# Reading a minibinder interface, change by change

The starting design was a 69-residue minibinder aimed at a bacterial LLM class flavin-dependent oxidoreductase.

Target sequence: MLGRCPRRDSLVAETPEQAYAEPEASTMRQRRLVREALGRAGDQEACERLRRLAEVSYDEVLQRVAYGTPEAVVERLREYQEAFGLTGVSLDINPGGQIPYERVVNSIRLLVEQVVPKFK

Starting binder: DQFNLVIYFKKDGNEYYVEASKRGGIYEVIDYKLIDGIEYEKRYIFKDFESAYELYKILLEIVLILINQ

Predicted complex (target, then binder):
Amino acid sequence: MLGRCPRRDSLVAETPEQAYAEPEASTMRQRRLVREALGRAGDQEACERLRRLAEVSYDEVLQRVAYGTPEAVVERLREYQEAFGLTGVSLDINPGGQIPYERVVNSIRLLVEQVVPKFK
Amino acid sequence: DQFNLVIYFKKDGNEYYVEASKRGGIYEVIDYKLIDGIEYEKRYIFKDFESAYELYKILLEIVLILINQ
């Protein structure tokens, strides 16, 4: 039986600047669409939950996701491991679906070469 | 000392998972796909990290090929 691991967005890059910038547009795409819908709808009760989602800043998102250099991602995964005990984590490797393919390939290679072996 | 690490991707209603887990000296790799409503799942069991890791890398390369189509 497949256990359900918590899902977290992830992107691994060579520098912190790349790791935070590359996924930003894709990560925030859904939140931008919600923001636009709220502007059109006008119904406060129907939009209250969606409005709360639209108000989350990228800086706040970065505190919860696994974006970073390989070393930073290892540390974040160890934090998840402590919080989840022995259940693990599921990493979404193209959050929002719009990160360029070459950057997703680079991220997965860094993940498997420099992150996964630390959990041997 | 157990930890599961799943690499997950979803595109156009299809889902792709490659899971690596460690439990009691056994390494398990799971290759799961849901493509056009059809599930595929295969599990591989190894007693050494290196064999499991090599398969994990291969399965992820296959996912990369599939999502690039």

The binder's first strand ran alongside a target strand, with N4, V6 and Y8 making backbone hydrogen bonds to the target's V89, L91 and I93. The binder's helix lay against the target's helical surface from Y101 to P117 and reached K120 beyond it.

All structures and binding outcomes here are computed predictions, with nothing measured. Each step altered the incumbent, the best design up to that point, and was compared with it.

## Step 1: Y56→H

Y56, on the binder's helix, rested against the target's V112. A quick computational pass suggested that histidine hurt binding, and the variant could not be placed reliably. A smaller, more polar ring probably covered the greasy valine less well.

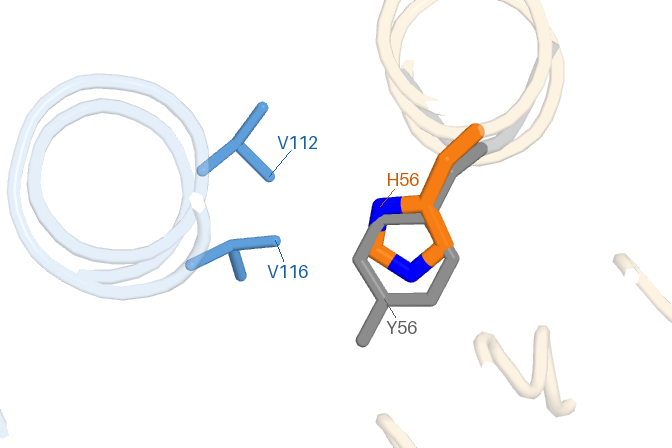
Y56→H near the target's V112 and V116, with the old side chain gray, the new one orange and target residues blue. Here and below, any dashes link polar atoms that lie close in one sampled model; only those that persist from model to model count as bonds in the text.

## Step 2: E61→R

The binder's helical E61 formed a salt bridge with the target's R109. Arginine seemed to enhance predicted affinity, and this variant became the incumbent. R61 held no stable target contact, while the binder's F3 picked up the target's L77. Giving up a salt bridge does not readily explain a gain, though exposed ion pairs often contribute little.

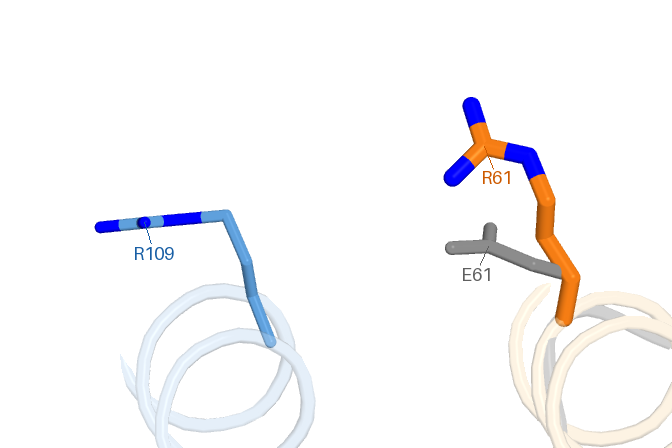
E61→R beside the target's R109.

## Step 3: Y8→E

Y8, on the binder's first strand, lay against the target's R7 and D92 and made backbone bonds to L91 and I93. In silico, glutamate lowered affinity sharply, leaving no dependable pose. It removed a broad ring and put negative charge near D92, either of which may have mattered.

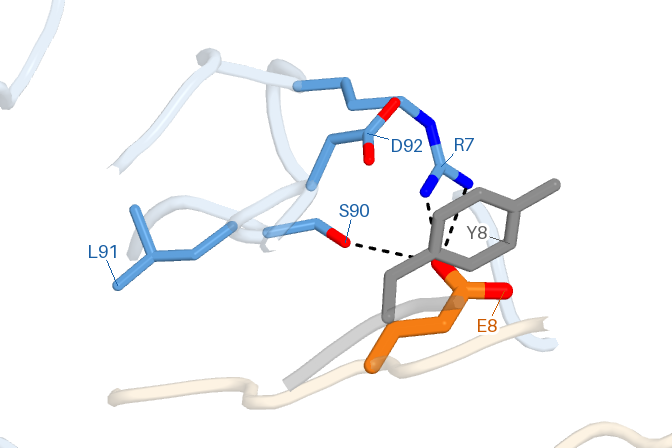
Y8→E with the target's R7, S90, L91 and D92.

## Step 4: F3→Y

The binder's loop residue F3 nestled among the target's L77, Q81, L86 through V89, and F119. Tyrosine appeared to hurt binding in the model. Y3 hydrogen-bonded to the backbone of F119 but lost the wider packing, suggesting that the hydroxyl kept the ring from settling into this largely nonpolar site.

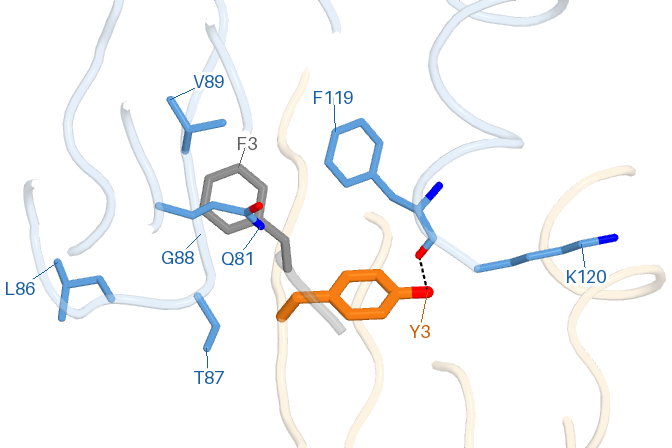
F3→Y among the target's Q81, L86 through V89, F119 and K120.

## Step 5: L64→Y

L64, on the binder's helix, touched the target's V105 and I108, and its backbone hydrogen-bonded to Y101. Tyrosine seemed to diminish predicted affinity greatly, and no trustworthy complex emerged. The ring was probably too bulky for the space between the helices.

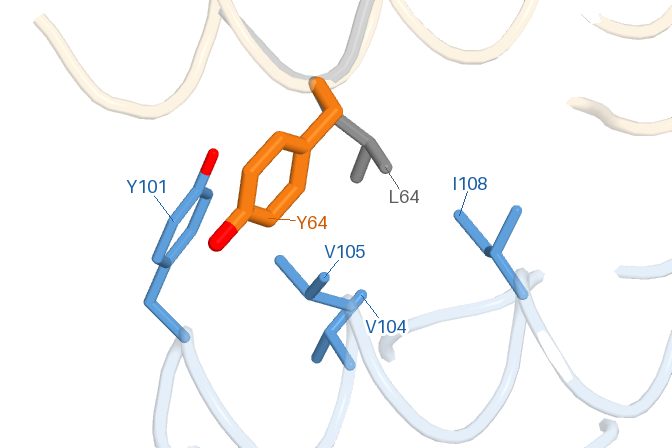
L64→Y laid onto the earlier design's pose, near the target's Y101, V104, V105 and I108.

## Step 6: L5→V

The binder's strand residue L5 leaned on the target's L91. In silico, valine reduced affinity by a large margin, and the binder's position became uncertain. Valine generally suits strands, but it may have been too short to fill this hydrophobic space.

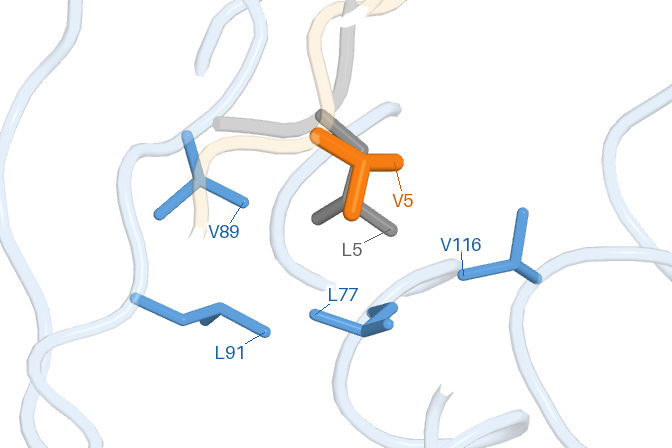
L5→V with the target's L77, V89, L91 and V116.

## Step 7: Y8→F

This change removed only the hydroxyl from the binder's Y8, the strand residue touching the target's R7 and D92. On a computational pass, binding suffered badly, with no reliable placement. Since both glutamate and phenylalanine fared poorly, the site may need a ring and a polar tip together, although the contacts showed no hydrogen bond from that hydroxyl.

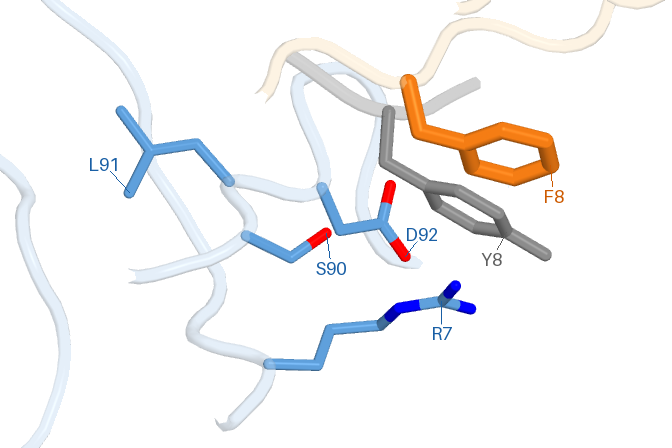
Y8→F beside the target's R7, S90, L91 and D92.

## Step 8: Q2→Y

Q2, in the binder's opening loop, only grazed the target's T87, F119 and K120. Tyrosine appeared to cut modelled affinity severely. Y2 settled against T87, and the binder's F3 lost the target's L77. The ring may have disturbed the loop, but these small shifts hardly account for so large a drop.

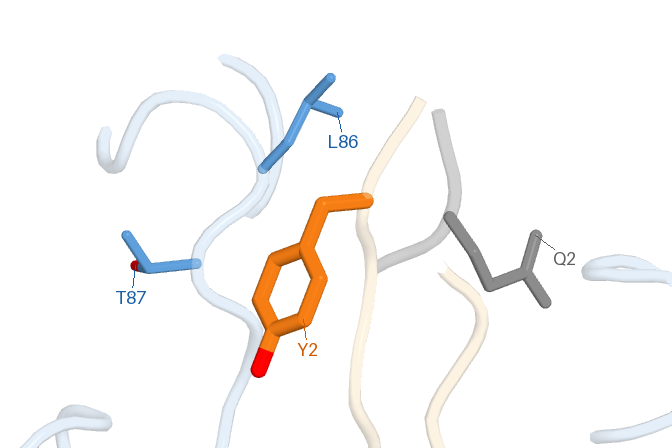
Q2→Y near the target's L86 and T87, with the old binder laid onto the new pose.

## Step 9: R43→V

R43, on the binder's fourth strand, brushed the target's M1. In silico, valine lowered affinity. V43 had no lasting target contact, and losing so faint a touch does little to explain the result.

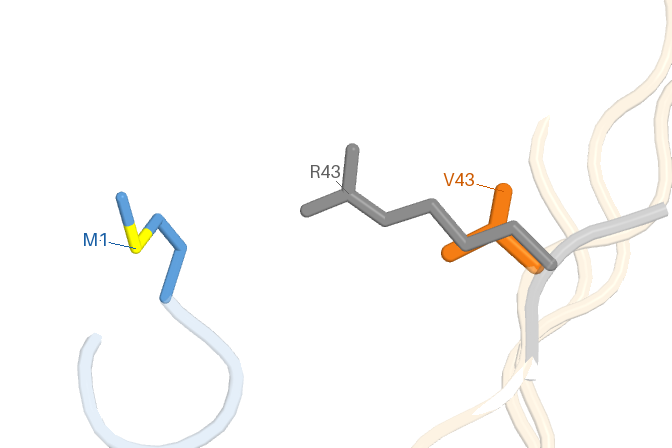
R43→V near the target's M1.

## Step 10: V6→F

The binder's V6 sat against the target's S90, amid the strand pairing, with backbone bonds to V89 and L91. A computational pass indicated that phenylalanine hurt binding heavily. No convincing pose remained, perhaps because the ring crowded strands that must lie close to pair.

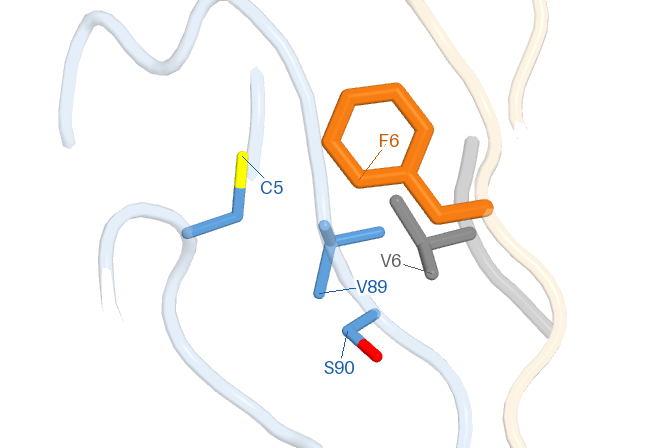
V6→F with the target's C5, V89 and S90.

## Step 11: R43→M

Methionine next replaced the binder's R43 and its fleeting contact with the target's M1. It seemed to leave predicted affinity intact, and the incumbent stayed. M43 also made no persistent target contact. Given the valine result, a long, flexible side chain may matter more here than charge, possibly within the binder itself.

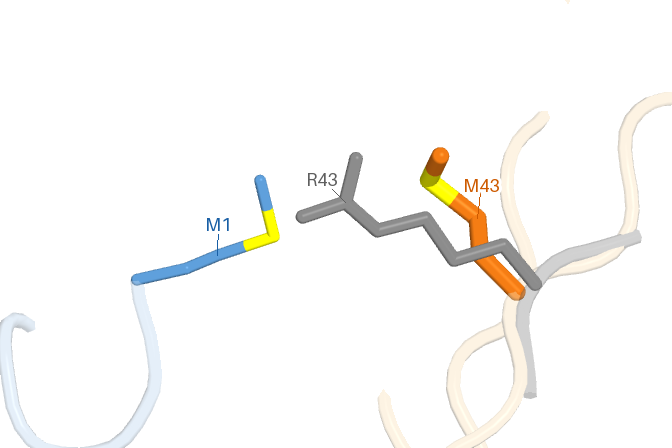
R43→M near the target's M1.

## Step 12: L64→I

Isoleucine replaced the binder's L64, which met the target's Y101, V105 and I108. In silico, affinity hardly moved, and the change was not kept. I64 retained V105 and I108 but lost the bond to Y101. Elsewhere, the binder's L60 gained the target's V112 and its F9 lost N94. An aliphatic group of leucine's size apparently fitted where tyrosine had not.

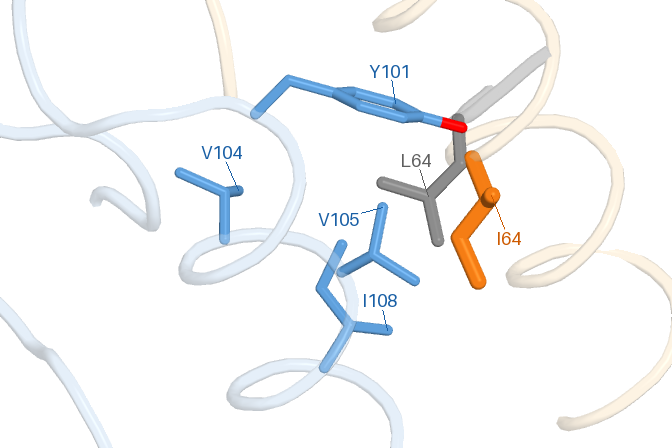
L64→I with the target's Y101, V104, V105 and I108.

## Step 13: V6→W

Tryptophan took the place of the binder's V6, which touched the target's S90 and paired with V89 and L91. Binding looked far weaker on a computational pass, and the complex was poorly defined. As with phenylalanine, crowding was a plausible cause.

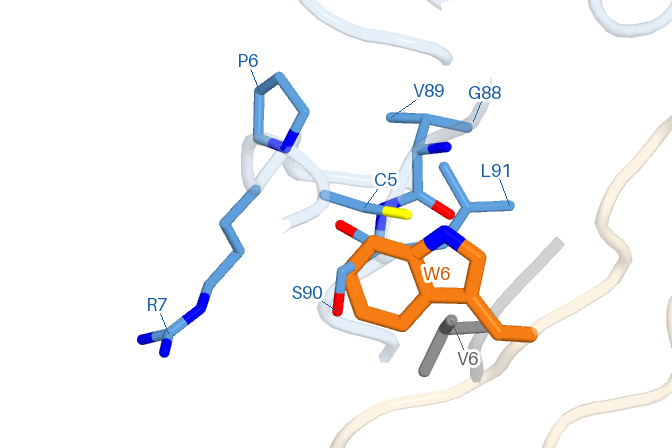
V6→W laid onto the earlier design's pose, near the target's C5 through R7 and G88 through L91.

## Step 14: V6→M

Methionine offered a flexible side chain in place of the binder's V6, next to the target's S90. It seemed to diminish predicted affinity steeply, again without a credible pose. Every replacement here was longer than valine and lacked its strand-favoring beta branch, so size, branching or both may have been responsible.

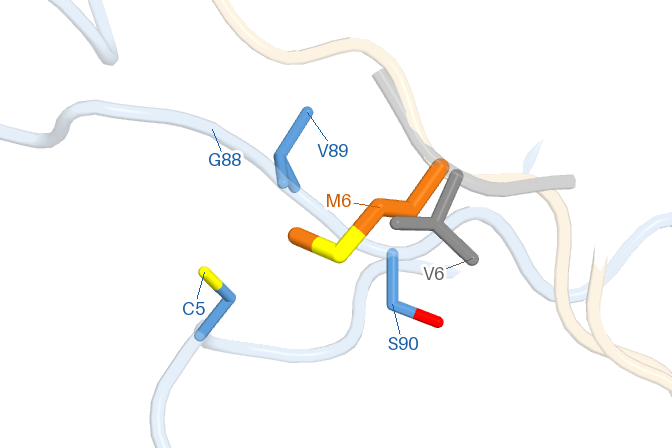
V6→M beside the target's C5, G88, V89 and S90.

## Step 15: F49→R

F49, on the binder's helix, lay against the target's K120. In silico, arginine lowered affinity substantially. R49 hydrogen-bonded to the backbone of K120, and the interface rearranged. The binder's F9 gained the target's V104 and I108, and its K11 reached Y101. However, its I7 lost L91 and I93, and its Y53 lost a hydrogen bond to V112. The new contacts apparently could not make up for that disturbed core.

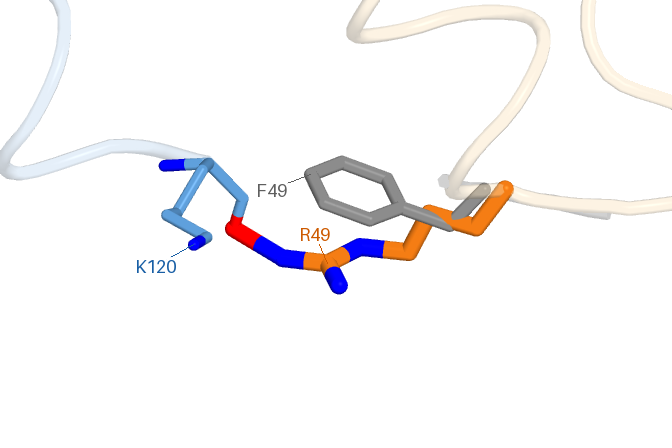
F49→R at the target's K120, with the old binder laid onto the new pose.

## Step 16: I7→M

The binder's strand residue I7 fitted against the target's L91, I93 and L111. A computational pass suggested that methionine hurt binding severely, and the variant found no secure position. Both residues are hydrophobic, so isoleucine's branched shape probably mattered, for filling the site or for holding the strand.

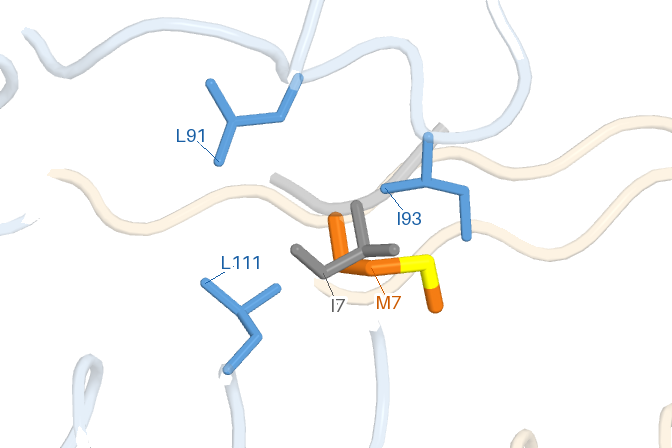
I7→M among the target's L91, I93 and L111.

## Step 17: F9→L

F9, further along the binder's first strand, contacted the target's I93 and N94. Leucine seemed to enhance predicted affinity, and this variant became the incumbent. L9 kept both contacts, perhaps fitting more comfortably than the rigid ring. The binder's F3 lost the target's L77, so that contact was apparently dispensable.

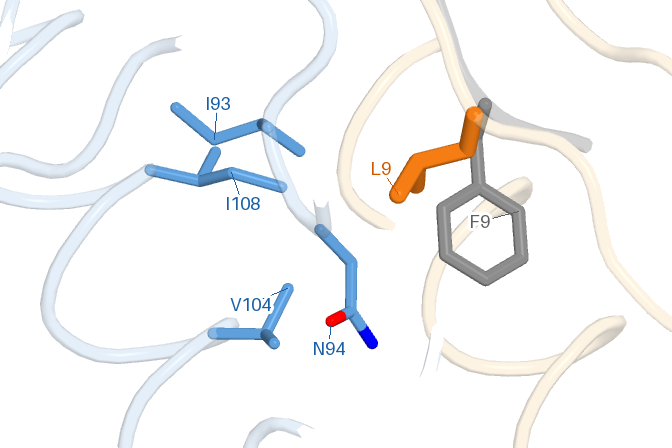
F9→L with the target's I93, N94, V104 and I108.

## Step 18: Y53→L

The binder's helical Y53 covered the target's V112, V116 and P117 and hydrogen-bonded to the backbone of V112. In silico, leucine left affinity about the same, and the incumbent stood. L53 kept only V116, while the binder's F49 took up P117, which may have offset the losses.

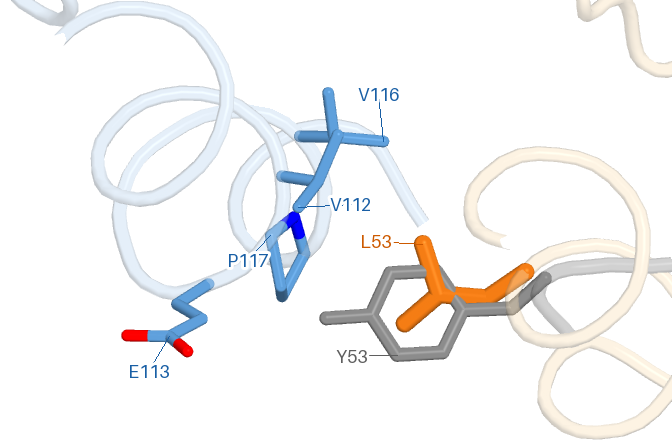
Y53→L near the target's V112, E113, V116 and P117.

## The final design

The best design carried E61→R and F9→L. It was predicted to bind far better than the start, with a confidently modelled interface that preserved the strand pairing and helix packing. In it, the binder's I30 and E41 also touched the target's L2, and its I67 joined N68 against Y101.

Final binder: DQFNLVIYLKKDGNEYYVEASKRGGIYEVIDYKLIDGIEYEKRYIFKDFESAYELYKILLRIVLILINQ

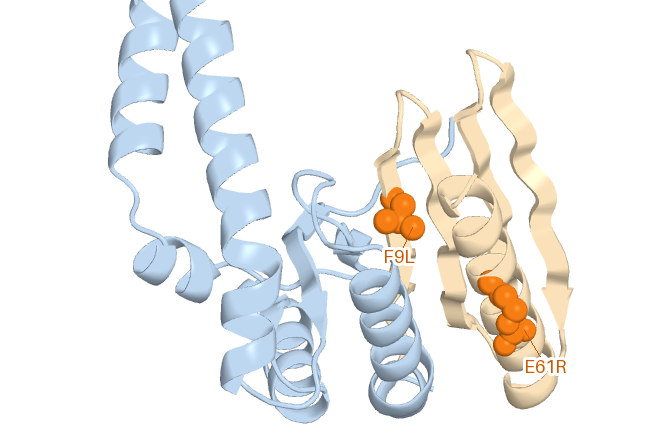
The final complex, with the target pale blue, the binder pale orange and the side chains that differ from the start as orange spheres.

## What this target wants

Above all, the predictions favored a closely fitted binder strand paired with the target's T87 to I93. On that strand they preferred leucine at 5 against the target's L91 and V116, compact valine at 6 beside S90, and isoleucine at 7 against L91, I93 and L111. They also preferred tyrosine, hydroxyl included, at 8 against the target's R7 and D92, and leucine over phenylalanine at 9. Just ahead of the strand, phenylalanine at 3 did better than tyrosine.

On the binder's helix, they favored mostly hydrophobic coverage: phenylalanine at 49 by the target's K120, tyrosine or leucine at 53 by V116, tyrosine at 56 by V112, and leucine or isoleucine at 64 against V105 and I108. Arginine did better than glutamate at 61, despite the lost salt bridge.

The predictions argued against added bulk at binder positions 2, 6 and 64, shortening 5 or 43, and trading the packing residues at 49 and 56 for more polar ones. Even conservative swaps at 5, 7 and 8 were costly in the models, and a new hydrogen bond at 3 or 49 did not compensate for lost packing.